# Editing a minibinder against an RNA 2',3'-cyclic phosphodiesterase

The target was an RNA 2',3'-cyclic phosphodiesterase from a Phycisphaerae bacterium, possibly one domain of a longer protein. Its site was an arginine-rich surface formed mostly by strands and loops, and the binder was a helical minibinder of 93 residues.

Target sequence: MRLFAAIELDTGVTDRLLRLQRELNLPSAAVRWISAAQMHLTLKFLGEVADGEVDDVCAALKLAADATPAFEVDVTGVGCFPPGGPVRIIWAGLSEPTGALVACQQRCDEALAETGFKPETRAFTPHLTIGRVRDSSASAAIRAAVSRVRAFEGGRQGVDEIVLFESLLKREGATYVALCRCPLATERG

Starting binder: SEKEKLEKEFKKFLERIGGELSEEAKIGLEVIAKELLEYDEEFRKILKEFLEKAKGLNAKEAKKLLKEIFDKNKDLVKDNEELREAYQSFIDN

Structure prediction before any mutation:
Amino acid sequence: MRLFAAIELDTGVTDRLLRLQRELNLPSAAVRWISAAQMHLTLKFLGEVADGEVDDVCAALKLAADATPAFEVDVTGVGCFPPGGPVRIIWAGLSEPTGALVACQQRCDEALAETGFKPETRAFTPHLTIGRVRDSSASAAIRAAVSRVRAFEGGRQGVDEIVLFESLLKREGATYVALCRCPLATERG
Amino acid sequence: SEKEKLEKEFKKFLERIGGELSEEAKIGLEVIAKELLEYDEEFRKILKEFLEKAKGLNAKEAKKLLKEIFDKNKDLVKDNEELREAYQSFIDN
């Protein structure tokens, strides 16, 4: 099974991201827009996992979640990757100044390493992909459009669980099925 | 056009090795080609290099070749989740 761990977005946030895509007003010939169903914040890609190992993955994620108090993330800003040169993706930004989001990702990575999954070596750069650029010759127009909406506010996303998703690859694209939901710790009273 | 030429070459390649592939690996390879053709010249170059060098290769050798090409282009392909998933499906199945 192809698996990944992610934070699922509230419908209020995804609705605002869909509105942002429309406000950018870039032609579909230049940009492939990400659907609401495909919008998520990935914490860890696991790749191919044997069916018999899925319960161990869920247990590892539950341990990471139990160690992580629930928190909030502000969805704010719009940008491009790479920051210079031909644009490849358009993203909405995330702001979480306490470090809870980074710690959450790190705990997932560490817990999964103890079950045999290779630690991620890339820096965690949290963002929400909203479009993939079909034609990078439109990069100047894309950057101009992004600059006009750079101060985008997508609202506050509560983070109270980690979700393990299966990715089902079809010729039309990937669809995602939640296999387990791992509630984050509540604040002690 | 270059896209139409690459689509034709891809179909011939898939017909040649498709009997050596599981259905999951076939879907992976088809999505890889679709994604590499979806975007600009730098992505199409990956598919072109693969198809040119994969002539005469069996499925195992083609997987090894694609692995080498994706490693060489990791900065370009790293942020495309659908391309990454299709790659893993082809390589691992």
């Amino acid at each position: 099974m192809r698996l990944f761990a992610a934070i699922e977005l509230d419908t209020g946030v995804t609705d605002r991201l869909l509105r942002l895509q429309r406000e950018l007003n870039l032609p579909s010939a230049a940009v492939r827009w990400i659907s609401a169903a495909q919008m998520h914040l990935t914490l860890k890609f696991l790749g191919e996992v044997a069916d018999g190992e899925v319960d161990d993955v869920c247990a590892a994620l539950k341990l990471a979640a139990d160690a992580t108090p629930a928190f909030e993330v502000d969805v704010t800003g719009v940008g491009c990757f790479p920051p210079g040169g031909p644009v490849r993706i358009i993203w909405a930004g995330l702001s979480e100044p306490t470090g809870a989001l980074v710690a959450c990702q790190q705990r997932c990575d560490e817990a999964l390493a103890e079950t045999g999954f290779k630690p991620e070596t890339r820096a965690f750069t949290p963002h929400l992909t909203i479009g993939r650029v079909r034609d990078s010759s439109a990069s100047a127009a894309i950057r101009a459009a992004v600059s006009r909406v750079r101060a985008f506010e997508g609202g506050r996303q509560g983070v109270d669980e980690i979700v393990l998703f299966e990715s089902l690859l079809k010729r039309e694209g990937a669809t995602y099925v939640a296999l387990c939901r791992c509630p984050l710790a509540t604040e002690r009273g | 056009s270059e896209k139409e030429k690459l689509e034709k070459e891809f179909k011939k390649f898939l017909e040649r090795i498709g009997g050596e592939l599981s259905e999951e690996a076939k879907i992976g390879l088809e999505v890889i080609a679709k994604e590499l053709l979806e975007y600009d010249e730098e992505f199409r170059k990956i598919l072109k290099e693969f198809l040119e060098k994969a002539k005469g290769l069996n499925a195992k050798e083609a997987k090894k070749l694609l692995k080498e090409i994706f490693d060489k282009n990791k900065d370009l392909v790293k942020d495309n989740e659908e391309l990454r998933e299709a790659y893993q499906s082809f390589i691992d199945n």

Every structure and outcome here was computed, and no affinity was measured. Each mutant was made from, and compared with, the best design so far, called the incumbent. Edited positions always belong to the binder.

## K34F/N80D/E85D

K34F/N80D/E85D was predicted to be very harmful, and the mutant could not be placed reliably. In the incumbent, Lys34 hydrogen-bonded to the backbone of target Arg171, Asn80 rested against target Arg132, and Glu85 hydrogen-bonded to target Ser167. Phenylalanine cannot donate that bond, and the shorter Asp85 may have fallen short of the serine. The starting design stayed.

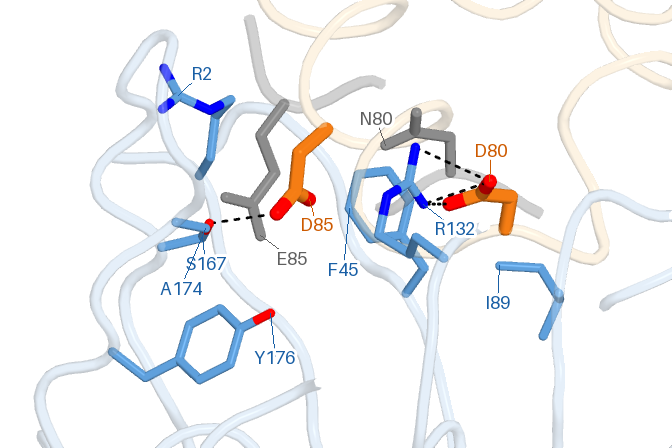
E85D and N80D near target Phe45, Arg132 and Ser167, with old side chains in gray, new ones in orange and target residues in blue. The close-ups each come from a single predicted structure, whose polar contacts are dashed; the text counts only contacts that most of the models share.

## E23D/V31A/D40L

The predicted effect of E23D/V31A/D40L was strongly negative, with no dependable binding mode. Loop residue Asp40 had formed a salt bridge with target Arg88 and hydrogen bonds with Ser136, side-chain chemistry that leucine lacks. The other edits shortened Glu23, a charge partner of target Arg171, and Val31, which lay against target Leu169 and Arg171. Any of these could have mattered.

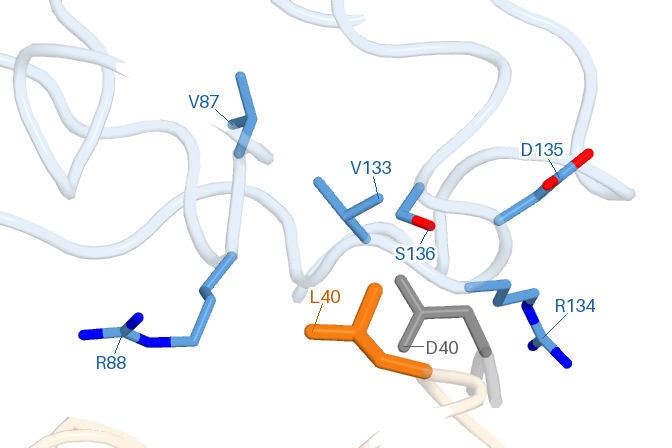
D40L beside target Arg88, Arg134, Asp135 and Ser136.

## V31W/E85Y

V31W/E85Y was predicted to be harmful. On helix 2, Trp31 kept valine's contact with target Leu169, reached Lys170 and Gly173, and hydrogen-bonded to the Lys170 backbone, but left Arg171. Binder Lys34 also lost its bond to that arginine. On helix 5, Tyr85 traded the hydrogen bond to target Ser167 for packing against Phe4, Phe45, Ser167 and Tyr176. The added surface apparently did not repay the lost interactions.

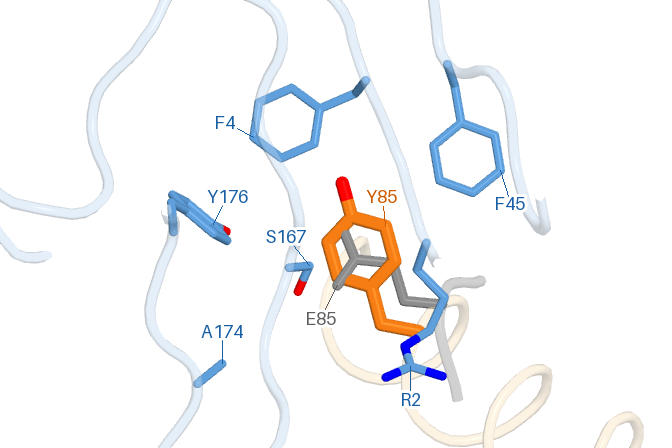
E85Y among target Phe4, Phe45, Ser167 and Tyr176.

## G19S/N80F/R84Q

For G19S/N80F/R84Q, the predicted effect was positive. In the loop before helix 5, Asn80 had touched only target Arg132, while Phe80 also reached Arg88 and Ile89. An aromatic ring can lie well against arginine side chains. Gln84 gave up the contact with target Phe45 but removed a positive charge near target Arg122. Position 19 made no lasting target contact either way.

Elsewhere, binder Glu42 lost its salt bridge to target Arg88, Tyr39 left target Val133, and Asp40 settled against target Ser136 while losing the bond to its backbone. Better packing and less repulsion may have outweighed these losses. All three edits were carried forward as the new incumbent.

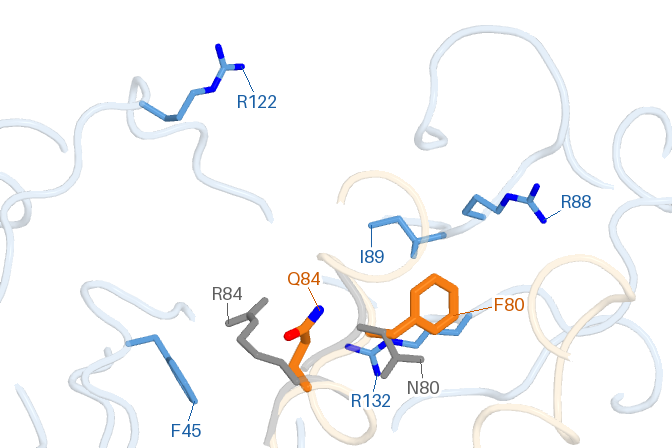
N80F and R84Q with target Phe45, Arg88, Ile89, Arg122 and Arg132.

## E30Q/V31W/D79Q

E30Q/V31W/D79Q was predicted to be severely harmful and left the complex uncertain. Gln30 removed the charge that had paired with target Arg171, and Trp31 added bulk beside it. Asp79 had touched target Ile89 and bonded to Arg132 through its backbone. Glutamine could in principle keep such a bond, so its part was unclear.

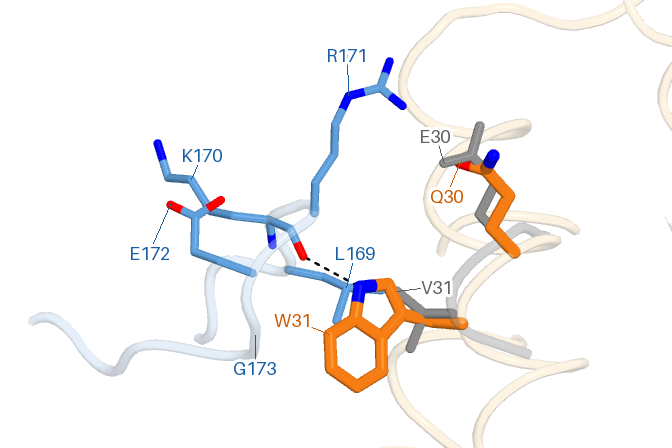
V31W and E30Q beside target residues Leu169 through Gly173.

## F43L/F80H

F43L/F80H had a large negative predicted effect, and no trustworthy pose emerged. Phe43 on helix 3 had only grazed target Arg88, whereas Phe80 had lain against Arg88, Ile89 and Arg132. The smaller, more polar histidine may have covered that patch poorly, though Leu43 could also have disturbed the binder's own packing.

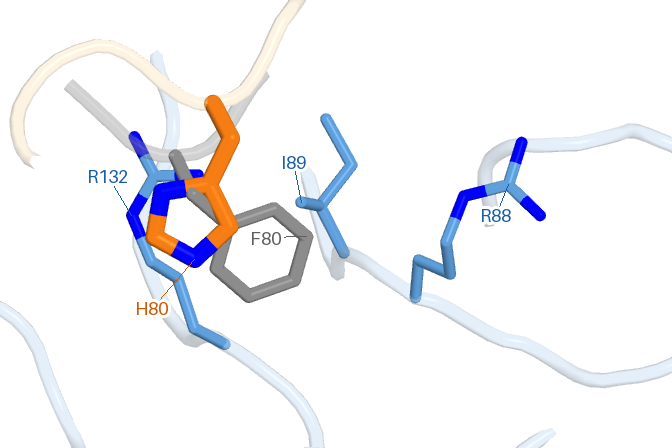
F80H with target Arg88, Ile89 and Arg132.

## Y39Q/D79M/E85Q

Y39Q/D79M/E85Q was predicted to be highly harmful, with the binder's placement unresolved. Tyr39 had hydrogen-bonded to target Arg32 and lain against both it and Arg132, and glutamine offered no ring for that role. Asp79, by target Ile89 and Arg132, and Glu85, by target Phe45 and Ser167, both lost their charge, which plausibly suited this basic surface less well.

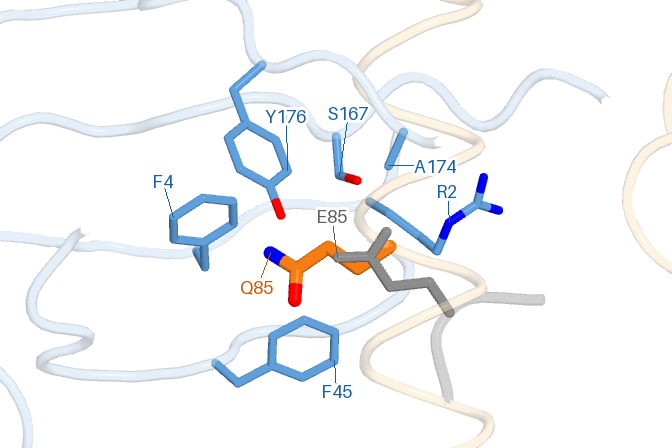
E85Q near target Arg2, Phe45 and Ser167, with the mutant laid onto the earlier design's pose.

## E23R/E82Q

The predicted effect of E23R/E82Q was sharply negative, and the docking became unreliable. Glu23 had formed a salt bridge with target Arg171. Glu82 had formed another with target Arg32, besides touching Gly173 and bonding to the Ala174 backbone. Reversing one charge and neutralizing the other removed the basis for both pairings.

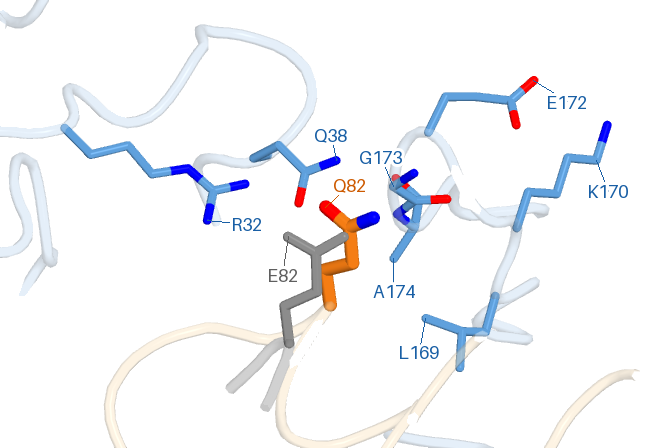
E82Q near target Arg32, Gly173 and Ala174, with the mutant superposed on the earlier design's pose.

## E23N/E30R

E23N/E30R was also predicted to be very harmful. Both glutamates had paired with target Arg171 from helix 2. In the mutant, Asn23 made no persistent contact, Arg30 put a like charge beside Arg171, and binder Ile27 came away from target Lys170 and Arg171. This suggested that the acidic pair helped hold the helix against that part of the target.

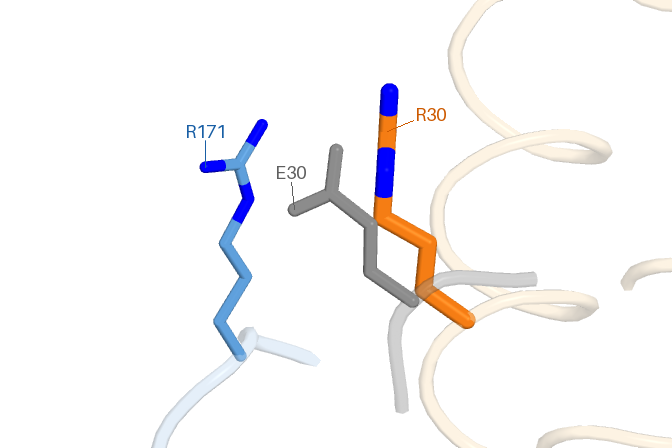
E30R next to target Arg171.

## E30P/E38D

E30P/E38D was predicted to be strongly harmful and gave no credible arrangement of the chains. Proline removed Glu30's salt bridge with target Arg171 and probably distorted helix 2, since it cannot donate a backbone hydrogen bond. Glu38 had touched target Arg32 and paired with Arg134. Aspartate kept its charge but had less reach.

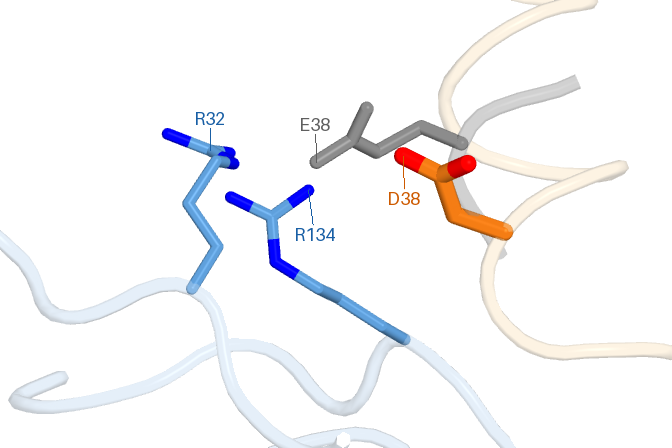
E38D with target Arg32 and Arg134.

## F80N/S89I

For F80N/S89I, the predicted effect was negative and large. Restoring asparagine reduced the ring's contacts with target Arg88, Ile89 and Arg132 to a glancing touch on Arg132. Binder Asp79 also left target Ile89, and Asp40 eased away from target Ser136.

Binder Ile89 sat more fully against target Arg2 and Leu169 than serine had, while binder Glu85 reached Arg2 and Glu42 regained its salt bridge with Arg88. These gains apparently did not replace the ring, although the two edits were not separated. The incumbent stood.

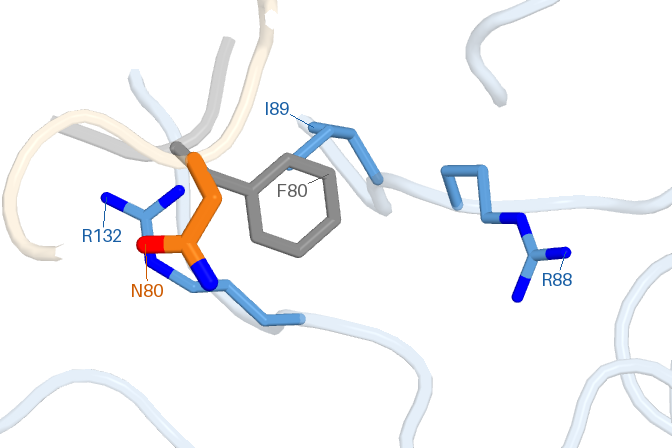
F80N beside target Arg88, Ile89 and Arg132.

## F80W/A86Y

F80W/A86Y was predicted to be very helpful. Ala86 on helix 5 had only brushed target Leu169. Tyr86 lay against Leu169, Lys170 and Gly173 and hydrogen-bonded to the backbones of Lys170, Gly173 and Ala174, so both its ring and its hydroxyl appeared to suit this turn. Trp80 kept target Arg132 but gave up Arg88 and Ile89.

Binder Ile27 and Val31 left target Leu169, and Glu30 lost its packing against target Arg171 while keeping the salt bridge. Binder Tyr39 regained target Val133, and Asp40 met target Asp135 despite their like charges. The contacts pointed to Tyr86 as the likelier source of the gain, though it was not tested alone. Both edits entered the incumbent.

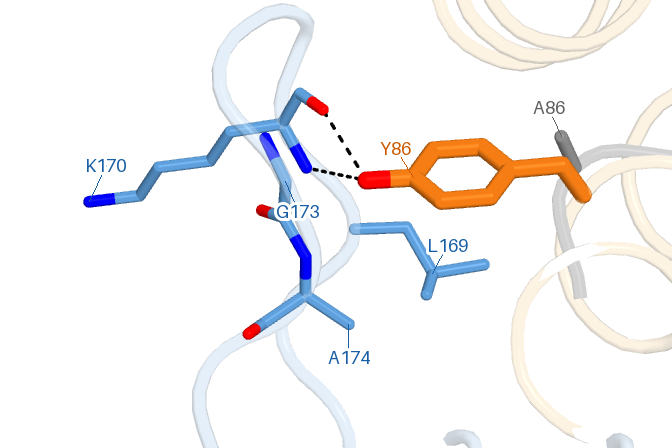
A86Y with target Leu169, Lys170, Gly173 and Ala174.

## E82L/Y86G

The predicted effect of E82L/Y86G was heavily negative, with no convincing complex. Leucine could reproduce neither Glu82's salt bridge with target Arg32 nor its bond to the Ala174 backbone. Glycine removed the tyrosine that had fitted against target Leu169, Lys170 and Gly173, and may also have loosened helix 5.

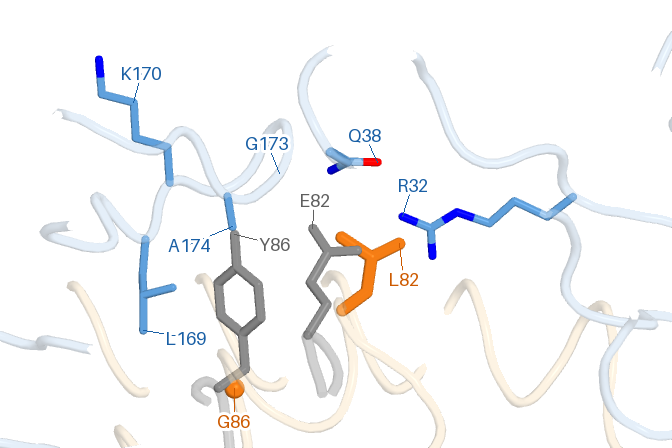
Y86G and E82L near target Arg32, Leu169, Gly173 and Ala174, with the mutant laid onto the earlier design's pose.

## W80F/E81P

W80F/E81P was predicted to be very harmful. Phe80 touched target Arg88 instead of Arg132, Pro81 lost glutamate's hydrogen bond to target Thr42, and binder Tyr39 left target Val133 and Arg134. Relief of the repulsion between binder Asp40 and target Asp135 did not compensate. Phenylalanine had served in an earlier incumbent, which cast suspicion on proline at the start of helix 5, but losing tryptophan may also have counted.

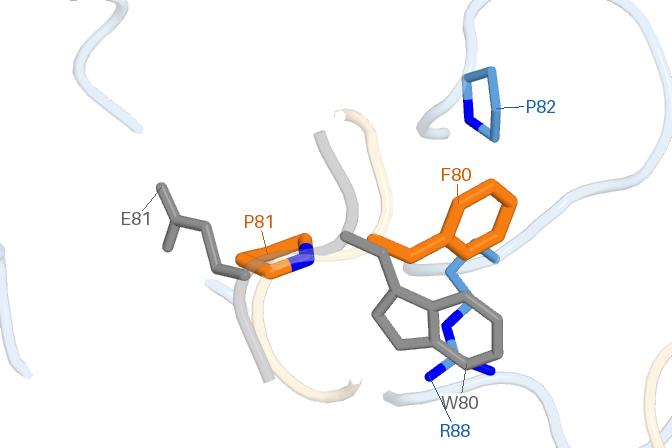
W80F and E81P with target Pro82 and Arg88, the old binder being laid onto the new pose.

## E82L/I91V

E82L/I91V had a strongly negative predicted effect and could not be docked with confidence. Ile91 had made no regular target contact, while Glu82 had engaged target Arg32 and Ala174. Losing the glutamate was the simpler explanation, consistent with the other mutants at that position, although Val91 might have altered the binder's fold.

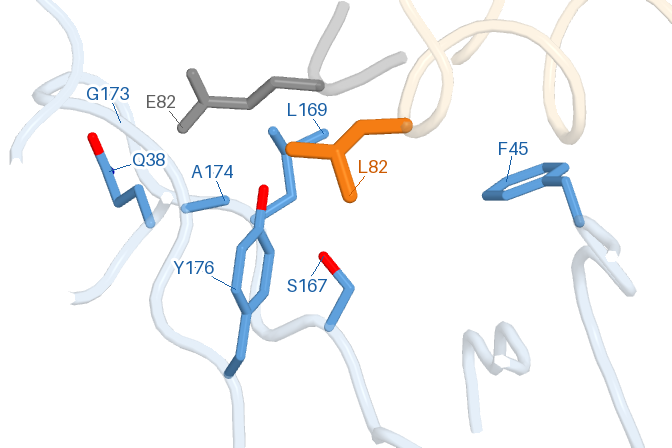
E82L near target Gln38, Leu169, Gly173 and Ala174.

## The best design

The best design was the F80W/A86Y mutant, which differed from the start by G19S/N80W/R84Q/A86Y. Its interface was modelled with confidence, and its predicted improvement over the start was large.

Final binder: SEKEKLEKEFKKFLERIGSELSEEAKIGLEVIAKELLEYDEEFRKILKEFLEKAKGLNAKEAKKLLKEIFDKNKDLVKDWEELQEYYQSFIDN

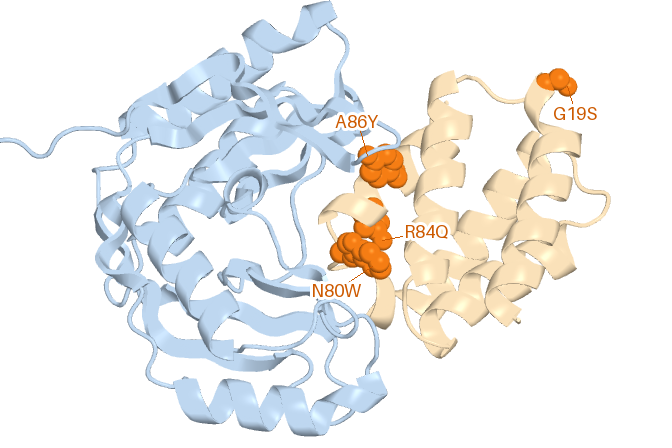
The whole final complex, with the target in pale blue, the binder in pale orange and side chains that differ from the start as orange spheres.

## What this target wants from a binder

The predictions favored acidic side chains facing the target's arginines: binder Glu23 and Glu30 at Arg171, Glu35 and Glu82 at Arg32, Asp40 and Glu42 at Arg88, and Asp92 at Arg2. They also favored keeping binder Glu81 and Glu85 as hydrogen-bond partners for target Thr42 and Ser167.

Aromatic side chains supplied much of the fit. The preferred arrangement had binder Tyr39 along target Arg132 to Arg134, a large ring at position 80 against target Arg132, and Tyr86 bonding to the exposed backbone of target Lys170, Gly173 and Ala174. Binder Ile27 and Val31 added modest hydrophobic cover near target Arg171.

The predictions disfavored mutants that neutralized, reversed or shortened the interface acids, placed proline at 30 or 81, or put a smaller polar residue at 80. Extra bulk was not enough, as the mutants carrying Trp31 suggested. Because every edit came with others, these position-by-position preferences remain inferences.